# Nanobody variants against cytochrome C biogenesis protein CcdA

The target, cytochrome C biogenesis protein CcdA: MTEYIQVITTVEKKADAEKIAKTLVEKRIAACVQILGPVTSLFQWEGKLDTAQEYLCLIKSRDDLFSELETAIKNMHPYEVPEILGTPITRTGNDYLNWLAAELKA

The starting nanobody, numbered sequentially along its chain: QLQLVESGGGLVQAGGSLRLSCTASGSTNVMGWFRQGPGKEREFVASIQKNGVLIEYADSVKGRFTISRDNAKNTLYLQMNSLKSEDTAVYYCAAERLIRPGSRYVHWGKGTRVTVSS

Backbone model:
Amino acid sequence: MTEYIQVITTVEKKADAEKIAKTLVEKRIAACVQILGPVTSLFQWEGKLDTAQEYLCLIKSRDDLFSELETAIKNMHPYEVPEILGTPITRTGNDYLNWLAAELKA
Amino acid sequence: QLQLVESGGGLVQAGGSLRLSCTASGSTNVMGWFRQGPGKEREFVASIQKNGVLIEYADSVKGRFTISRDNAKNTLYLQMNSLKSEDTAVYYCAAERLIRPGSRYVHWGKGTRVTVSS
């Protein structure tokens, strides 16, 4: 059974999120990318609590495309250690599933 | 240690063109150009990520300047067309190391002087 995933990555600049999203859809390794933000990210860095404003890319794709997606994101990403997380899509409607299948490359 | 060496600066007449180059001693991700005019603070000009997908220009140079890079040569370029007197500045090559959001280190070159005369 074909498994679909949602992949998340984040960047500081909305324009960068838009360019990454455009590239992934043009390559057909993402069916859709939603850009959300701004968000406030909190994290520890070099022993200090730090914050940043970021934008989230919510990427709809297929599980067997994850490695290609990760490579493409890493190659375009301004961070050395970008957040790239995959989450399985366990349930979706048939019409949406058919659309995902049709928009992603073979 | 990463070294950045700029070249191509000089004196040019208004309306003219100049091409700046910057050679890096090693591989870089985001590189860019900044400039500092007389009595002014250093300001952003343009940047490009190693894959060429992420490109940004300051509004003051859009349509006149083109940033590019040749990763095989570790070289960054700035093609400057339709130069104006306000483009007179020392132009600095920069290589950005952005590990995580908010964690930015910038390596700077020595700069190359561009003077635009009437």

All structures and effects on binding described here are computed, not measured.

## Round 1

The mutation I to F at position 99 is predicted to stabilize the complex. Isoleucine rests against target W45 and makes a main-chain hydrogen bond with V81. Phenylalanine keeps W45 and reaches E80, although the V81 bond goes and binder P101 leaves target F43. An aromatic ring beside the tryptophan probably repays those losses. F99 is carried forward.

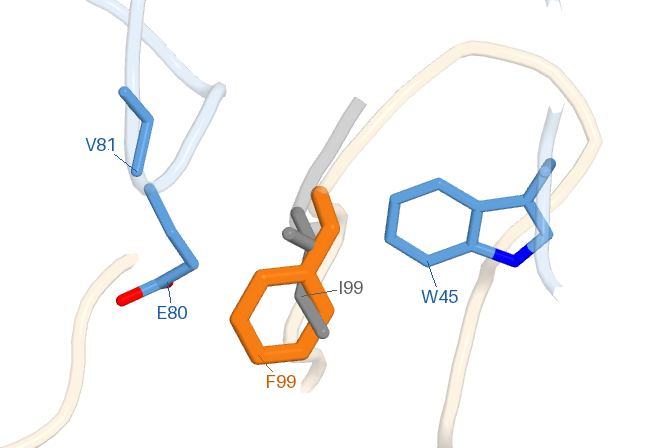
I to F at position 99, with the old side chain gray, the new one orange and target W45, E80 and V81 blue. Throughout, dashed lines are the polar contacts of just the one model drawn; a bond that most other predictions lack is treated as absent in the text.

## Round 2

Combining N to G at position 29 with L to N at position 98 is computed to be strongly unfavorable. Binder N29 normally hydrogen-bonds to the target backbone at H77 and P78, while L98 lies against target Y79 and pairs its main chain with E80. The variant has no reliable placement, plausibly because it gives up both an amide anchor and a hydrophobic contact.

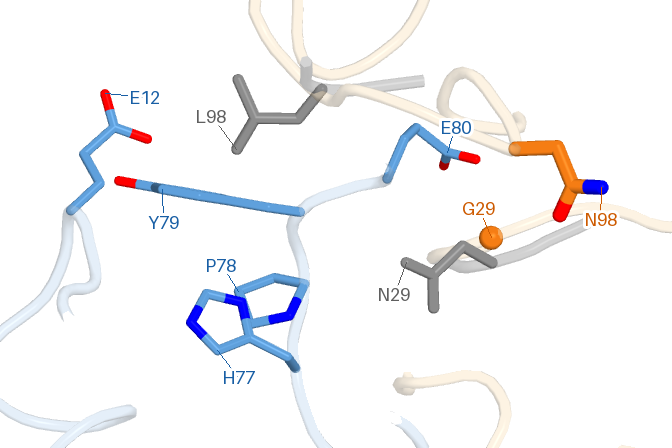
N to G at position 29 and L to N at position 98, overlaid on the earlier pose beside target H77, P78, Y79 and E80.

## Round 3

Q to A at position 49 and P to M at position 101 give a much poorer predicted binder, whose position on the target is uncertain. In the best design so far, Q49 bonds to the target backbone at N75 and H77 and leans on M76 and H77; binder P101 sits against target A52, E54 and Y79. Alanine cannot supply those bonds, and methionine replaces a compact ring with a long chain. Either could be responsible.

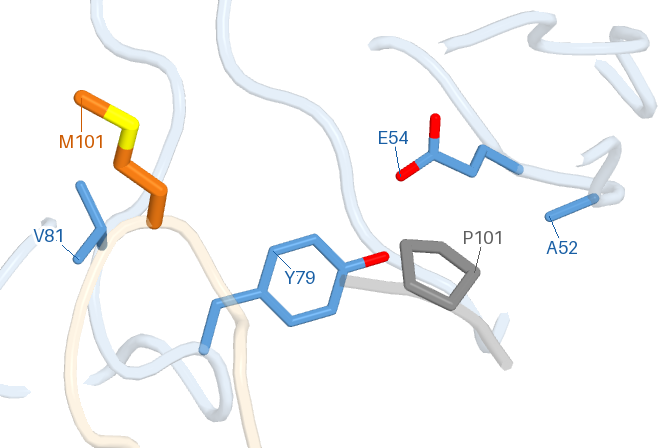
P to M at position 101, superimposed on the earlier pose near target A52, E54 and Y79.

## Round 4

Q to M at position 49, together with L to N at position 54, is heavily disfavored by the calculation. No dependable complex emerges. Methionine has roughly glutamine's length but lacks its amide for bonding to the target backbone. Asparagine seems a poor substitute for a leucine that lies across target D16, K19 and P78, presumably on their nonpolar portions.

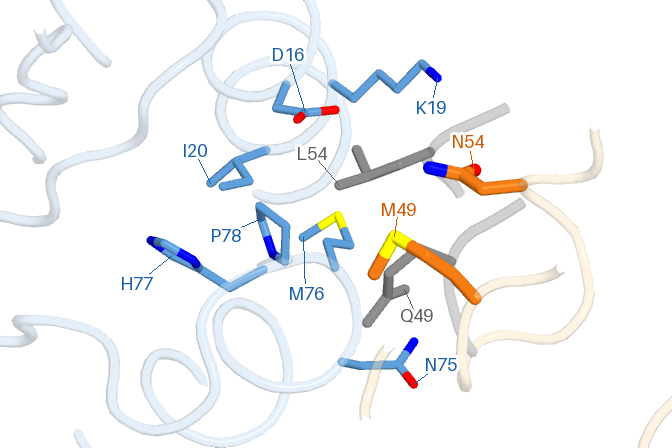
Q to M at position 49 and L to N at position 54, with target D16, K19, N75, M76, H77 and P78.

## Round 5

On its own, N to Y at position 29 is expected to hurt badly. The model no longer settles on a binding arrangement. Asparagine's short amide reaches the backbone of target H77 and P78, and a bulky phenol probably cannot reproduce that geometry in the same space.

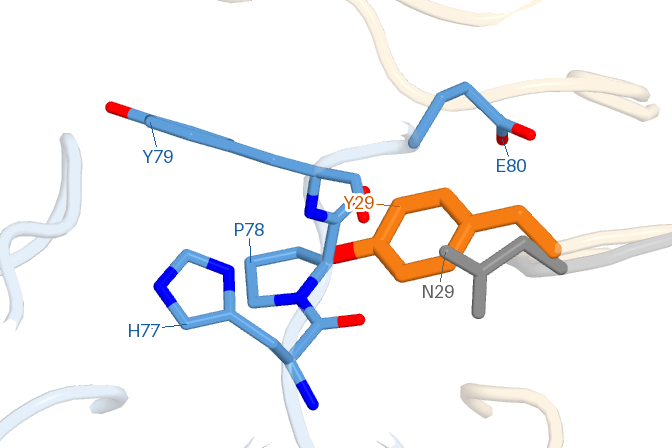
N to Y at position 29, placed on the earlier pose alongside target H77, P78, Y79 and E80.

## Round 6

V to Y at position 30 plus P to T at position 101 is predicted to destabilize the complex severely. Binder V30 ordinarily touches target P78, where tyrosine may be too large, and threonine puts a branched, polar group where proline meets target A52, E54 and Y79. Without a trustworthy structure for the variant, both explanations are tentative.

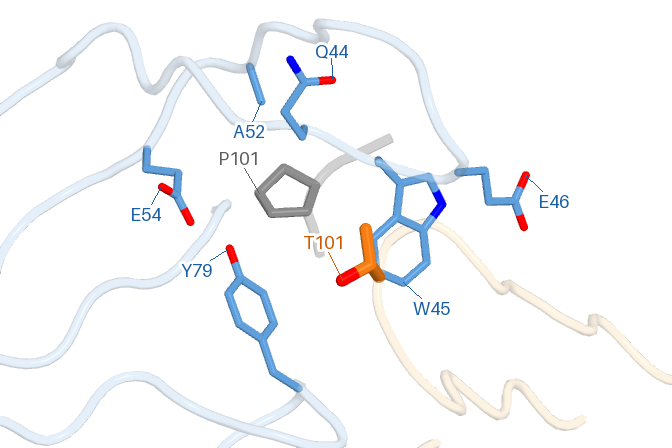
P to T at position 101, overlaid on the earlier pose near target W45, A52, E54 and Y79.

## Round 7

Tried alone, L to N at position 98 is computed to be highly unfavorable. The binding mode again becomes uncertain, so this mutation could suffice to explain round 2. Asparagine can in principle keep the main-chain bond with target E80, which points to leucine's hydrophobic contact with Y79 as the important loss.

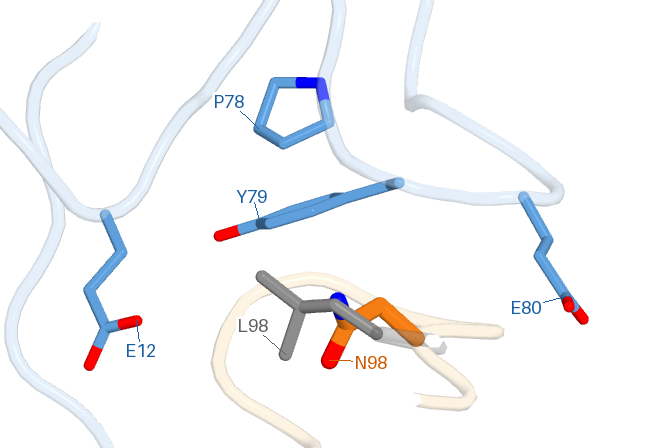
L to N at position 98, with target E12, P78, Y79 and E80.

## Round 8

The pair N to I at position 29 and Y to N at position 105 makes a far poorer predicted binder. There is no credible pose to inspect. Isoleucine's side chain cannot hydrogen-bond to the backbone of target H77 and P78, and asparagine may be too short to replace tyrosine's bond to target E46. The round 1 variant remains the best design so far.

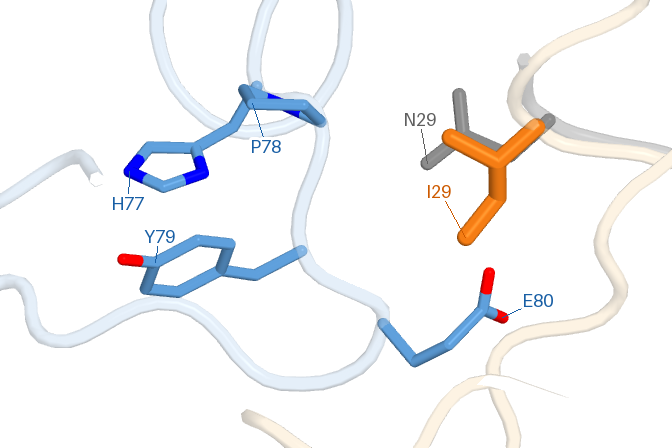
N to I at position 29, superimposed on the earlier pose beside target H77, P78, Y79 and E80.

## Round 9

P to G at position 101, with S to Q at position 103, is favored by the calculation. Glycine trades proline's packing for a backbone hydrogen bond to target E54. Serine engages only target W45, whereas glutamine retains that interaction, touches F43 and bonds to D50.

Nearby, binder L98 gains target P78, and binder R100 forms a salt bridge with E83. A more flexible loop may fit more closely, though the longer side chain could matter as much. Both mutations are kept.

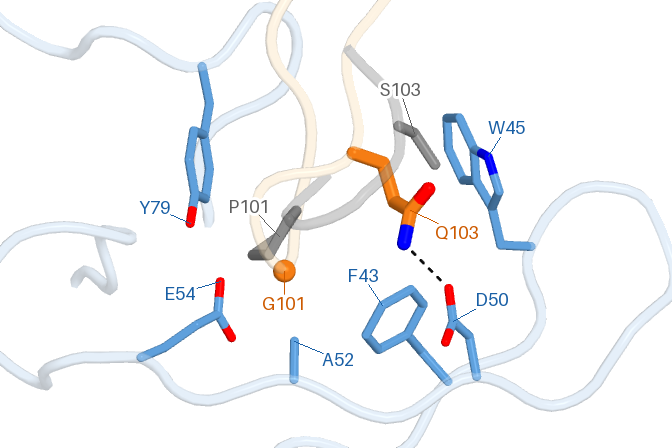
P to G at position 101 and S to Q at position 103, with target F43, W45, D50, A52, E54 and Y79.

## Round 10

Making Q to N at position 49 and L to R at position 98 is expected to hurt. The shorter amide bonds to the target backbone at M76 instead of N75 and H77. Arginine keeps target P78 and the E80 main-chain bond but loses Y79. Binder N29 also exchanges its bonds to the H77 and P78 backbone for a bond to E80, suggesting a disturbed fit along this target loop.

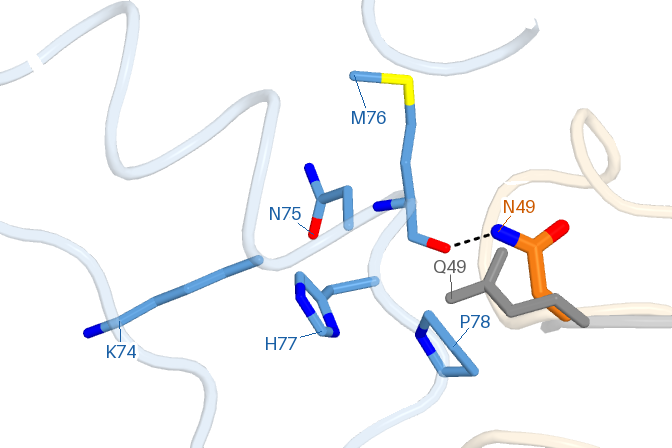
Q to N at position 49, beside target N75, M76, H77 and P78.

## Round 11

V to Y at position 53 and I to R at position 55 are together predicted to be strongly destabilizing. The variant cannot be placed reliably. Binder V53 normally rests on target M76, where a large ring might crowd the interface. Binder I55 bonds to target K19 through its backbone, so that contact does not explain any cost of arginine.

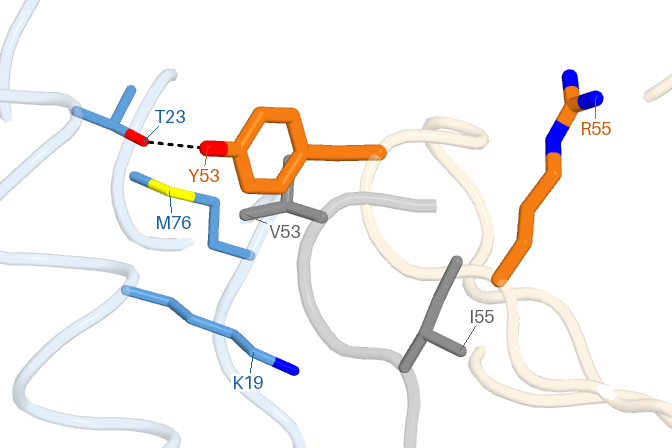
V to Y at position 53 and I to R at position 55, with target K19, T23 and M76.

## Round 12

With N to V at position 51 and F to R at position 99, the design becomes a much poorer predicted binder and has no well-defined pose. Valine removes the amide that bonds to the backbone of target N75. Arginine might seem suited to target W45 and E80, yet it may cover them less well than phenylalanine does. The two effects cannot be separated here.

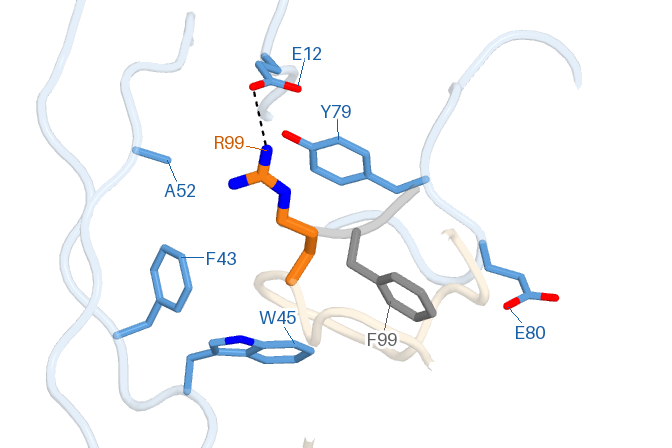
F to R at position 99, near target F43, W45, Y79 and E80.

## Round 13

L to I at position 54, alongside R to T at position 100, is computed to be very unfavorable. Binder R100 otherwise lies on target F43 and forms salt bridges with E54 and E83, which a short, neutral threonine cannot do. Isoleucine's different branching may also spoil the fit against target D16, K19 and P78, but the variant's geometry is too uncertain to tell.

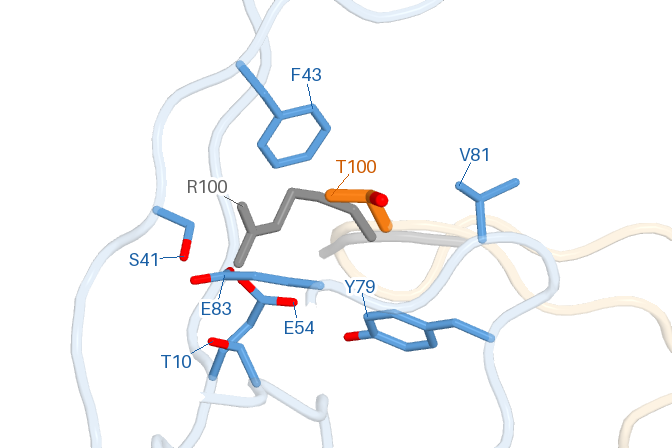
R to T at position 100, with target F43, E54, Y79 and E83.

## Round 14

N to G at position 51 with Q to M at position 103 is expected to help. Glycine bonds to the backbone of target N75 through its own main chain, replacing asparagine's side-chain bond. Methionine gives up glutamine's hydrogen bonds and lies across target F43, W45 and D50, suggesting that nonpolar coverage can serve this largely aromatic patch. Binder V53 gains target K19, while R100 loses target F43. Both mutations go forward.

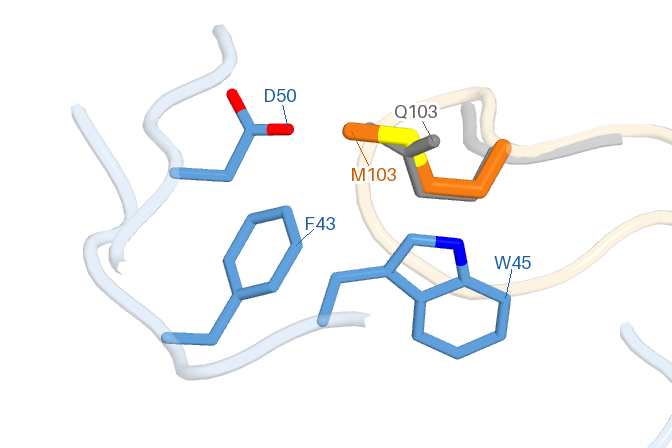
Q to M at position 103, with target F43, W45 and D50.

## Round 15

Introducing E to D at position 56 and L to M at position 98 yields a better predicted binder. Aspartate preserves the salt bridge with target K13, and methionine keeps leucine's contacts with P78, Y79 and E80.

The differences appear elsewhere: binder N29, R100 and Y105 gain packing against target P78, F43 and E46 respectively, while R100 leaves Y79. A subtle settling of the interface is plausible, though the contacts give no clear cause. This becomes the best design so far.

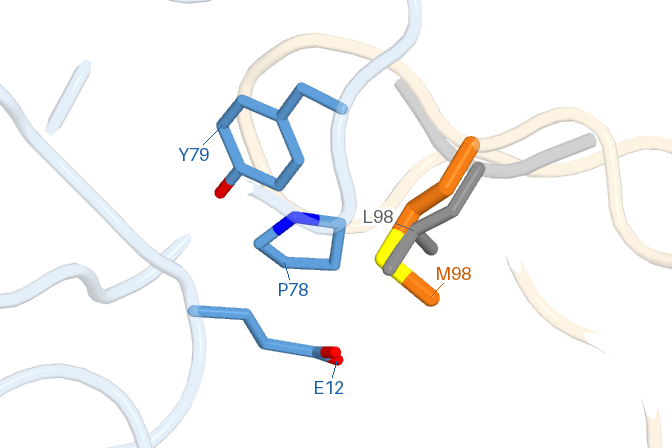
L to M at position 98, beside target E12, P78 and Y79.

## Round 16

E to R at position 96 plus M to K at position 98 is strongly disfavored by the calculation. Either residue at binder position 96 only grazes target E80. Lysine keeps Y79 and the E80 backbone bond and adds a salt bridge with target E12, but loses P78. Binder N29 also loses its packing against P78, G101 its bond to target E54, and M103 its contact with target F43. The new charge pair apparently cannot offset this wider loosening.

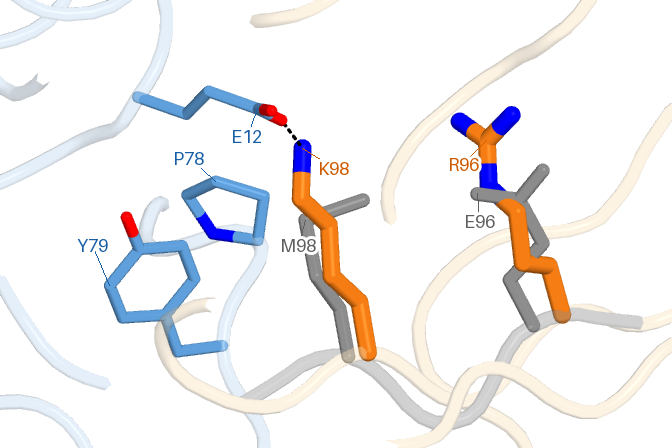
E to R at position 96 and M to K at position 98, with target E12, P78 and Y79.

## Round 17

Pairing N to Y at position 29 with R to K at position 97 is expected to hurt greatly. As in round 5, no convincing arrangement is found. Tyrosine probably disrupts the bonds to the backbone of target H77 and P78 again, obscuring whether lysine can replace arginine against target E80.

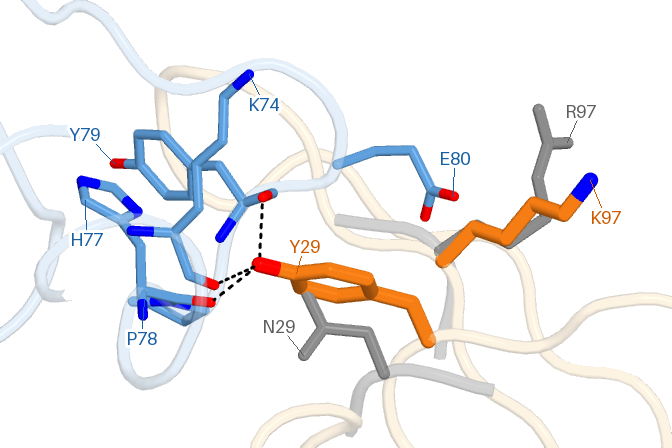
N to Y at position 29 and R to K at position 97, near target H77, P78, Y79 and E80.

## Round 18

Q to N at position 49 and M to N at position 98 are predicted to destabilize the complex markedly. Binder N49 still bonds to the backbone of target N75 but loses M76 and H77, while N98 keeps target Y79 and E80 but loses P78. Despite some new contacts elsewhere, binder G51 loses its bond to N75 and D56 its salt bridge with target K13. The shorter side chains seem unable to hold the same fit.

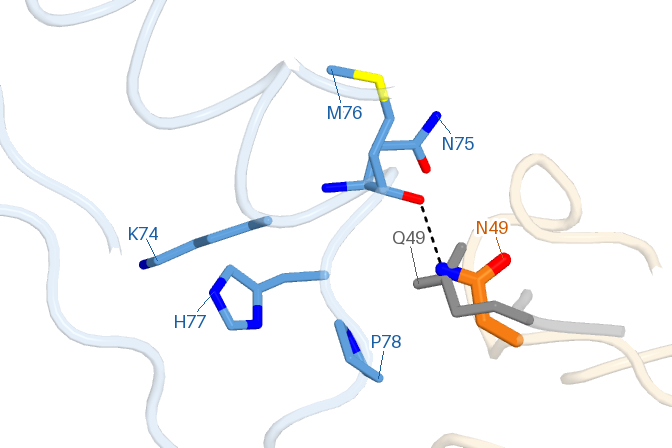
Q to N at position 49, with target K74, N75, M76, H77 and P78.

## Round 19

The combination of F to G at position 99 and M to S at position 103 is computed to be unfavorable. Where phenylalanine covers target W45 and E80, glycine merely brushes W45 and Y79. Serine touches target W45 and bonds to D50 but no longer reaches F43. Reduced coverage of the aromatic patch is the likely cost, and neither mutation is kept.

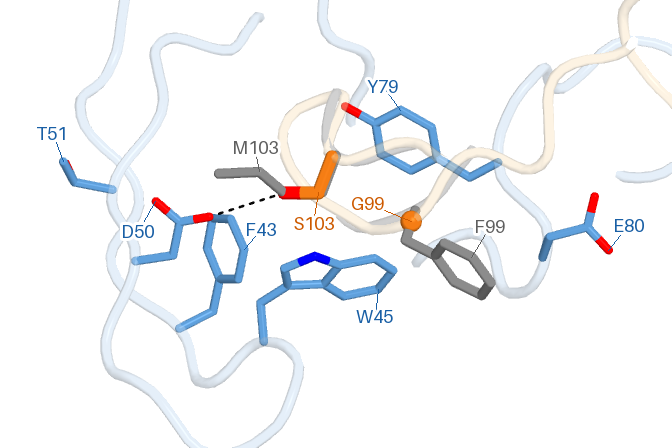
F to G at position 99 and M to S at position 103, with target F43, W45, D50, Y79 and E80.

## The final design and what the target wants

The best design overall comes from round 15: QLQLVESGGGLVQAGGSLRLSCTASGSTNVMGWFRQGPGKEREFVASIQKGGVLIDYADSVKGRFTISRDNAKNTLYLQMNSLKSEDTAVYYCAAERMFRGGMRYVHWGKGTRVTVSS

It is a far better predicted binder than the start, with a confidently modelled interface. It differs from the start in carrying G51, D56, M98, F99, G101 and M103.

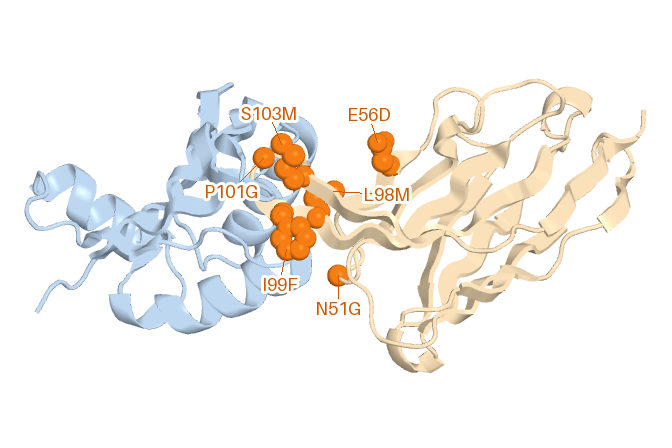
The whole final complex, with the target pale blue, the binder pale orange and the side chains that differ from the start as orange spheres.

The predictions favor a binder that holds the target stretch from N75 to E80 through both its backbone and its side chains. That means a short amide at binder position 29 and a longer one at 49 for hydrogen bonding, with methionine or leucine at 98 against target P78 and Y79. On the aromatic patch of target F43 and W45, they favor phenylalanine at binder position 99 and a long side chain such as methionine at 103.

Around these anchors, the favored design pairs binder R100 with target E54 and E83, binder R104 with target E12, and an acid at binder position 56 with target K13. It keeps aliphatic residues at 30, 53 and 54, and glycines at 51 and 101 bond through their main chains.

Single mutations support only the preferences at binder positions 29, 98 and 99; the rest are inferred from paired mutations or contacts. With that caution, the predictions argue against replacing the amide at 29, shortening or removing it at 49, putting polar or charged residues at 98, dropping the positive charge at 100, or shrinking the side chains that cover target F43 and W45.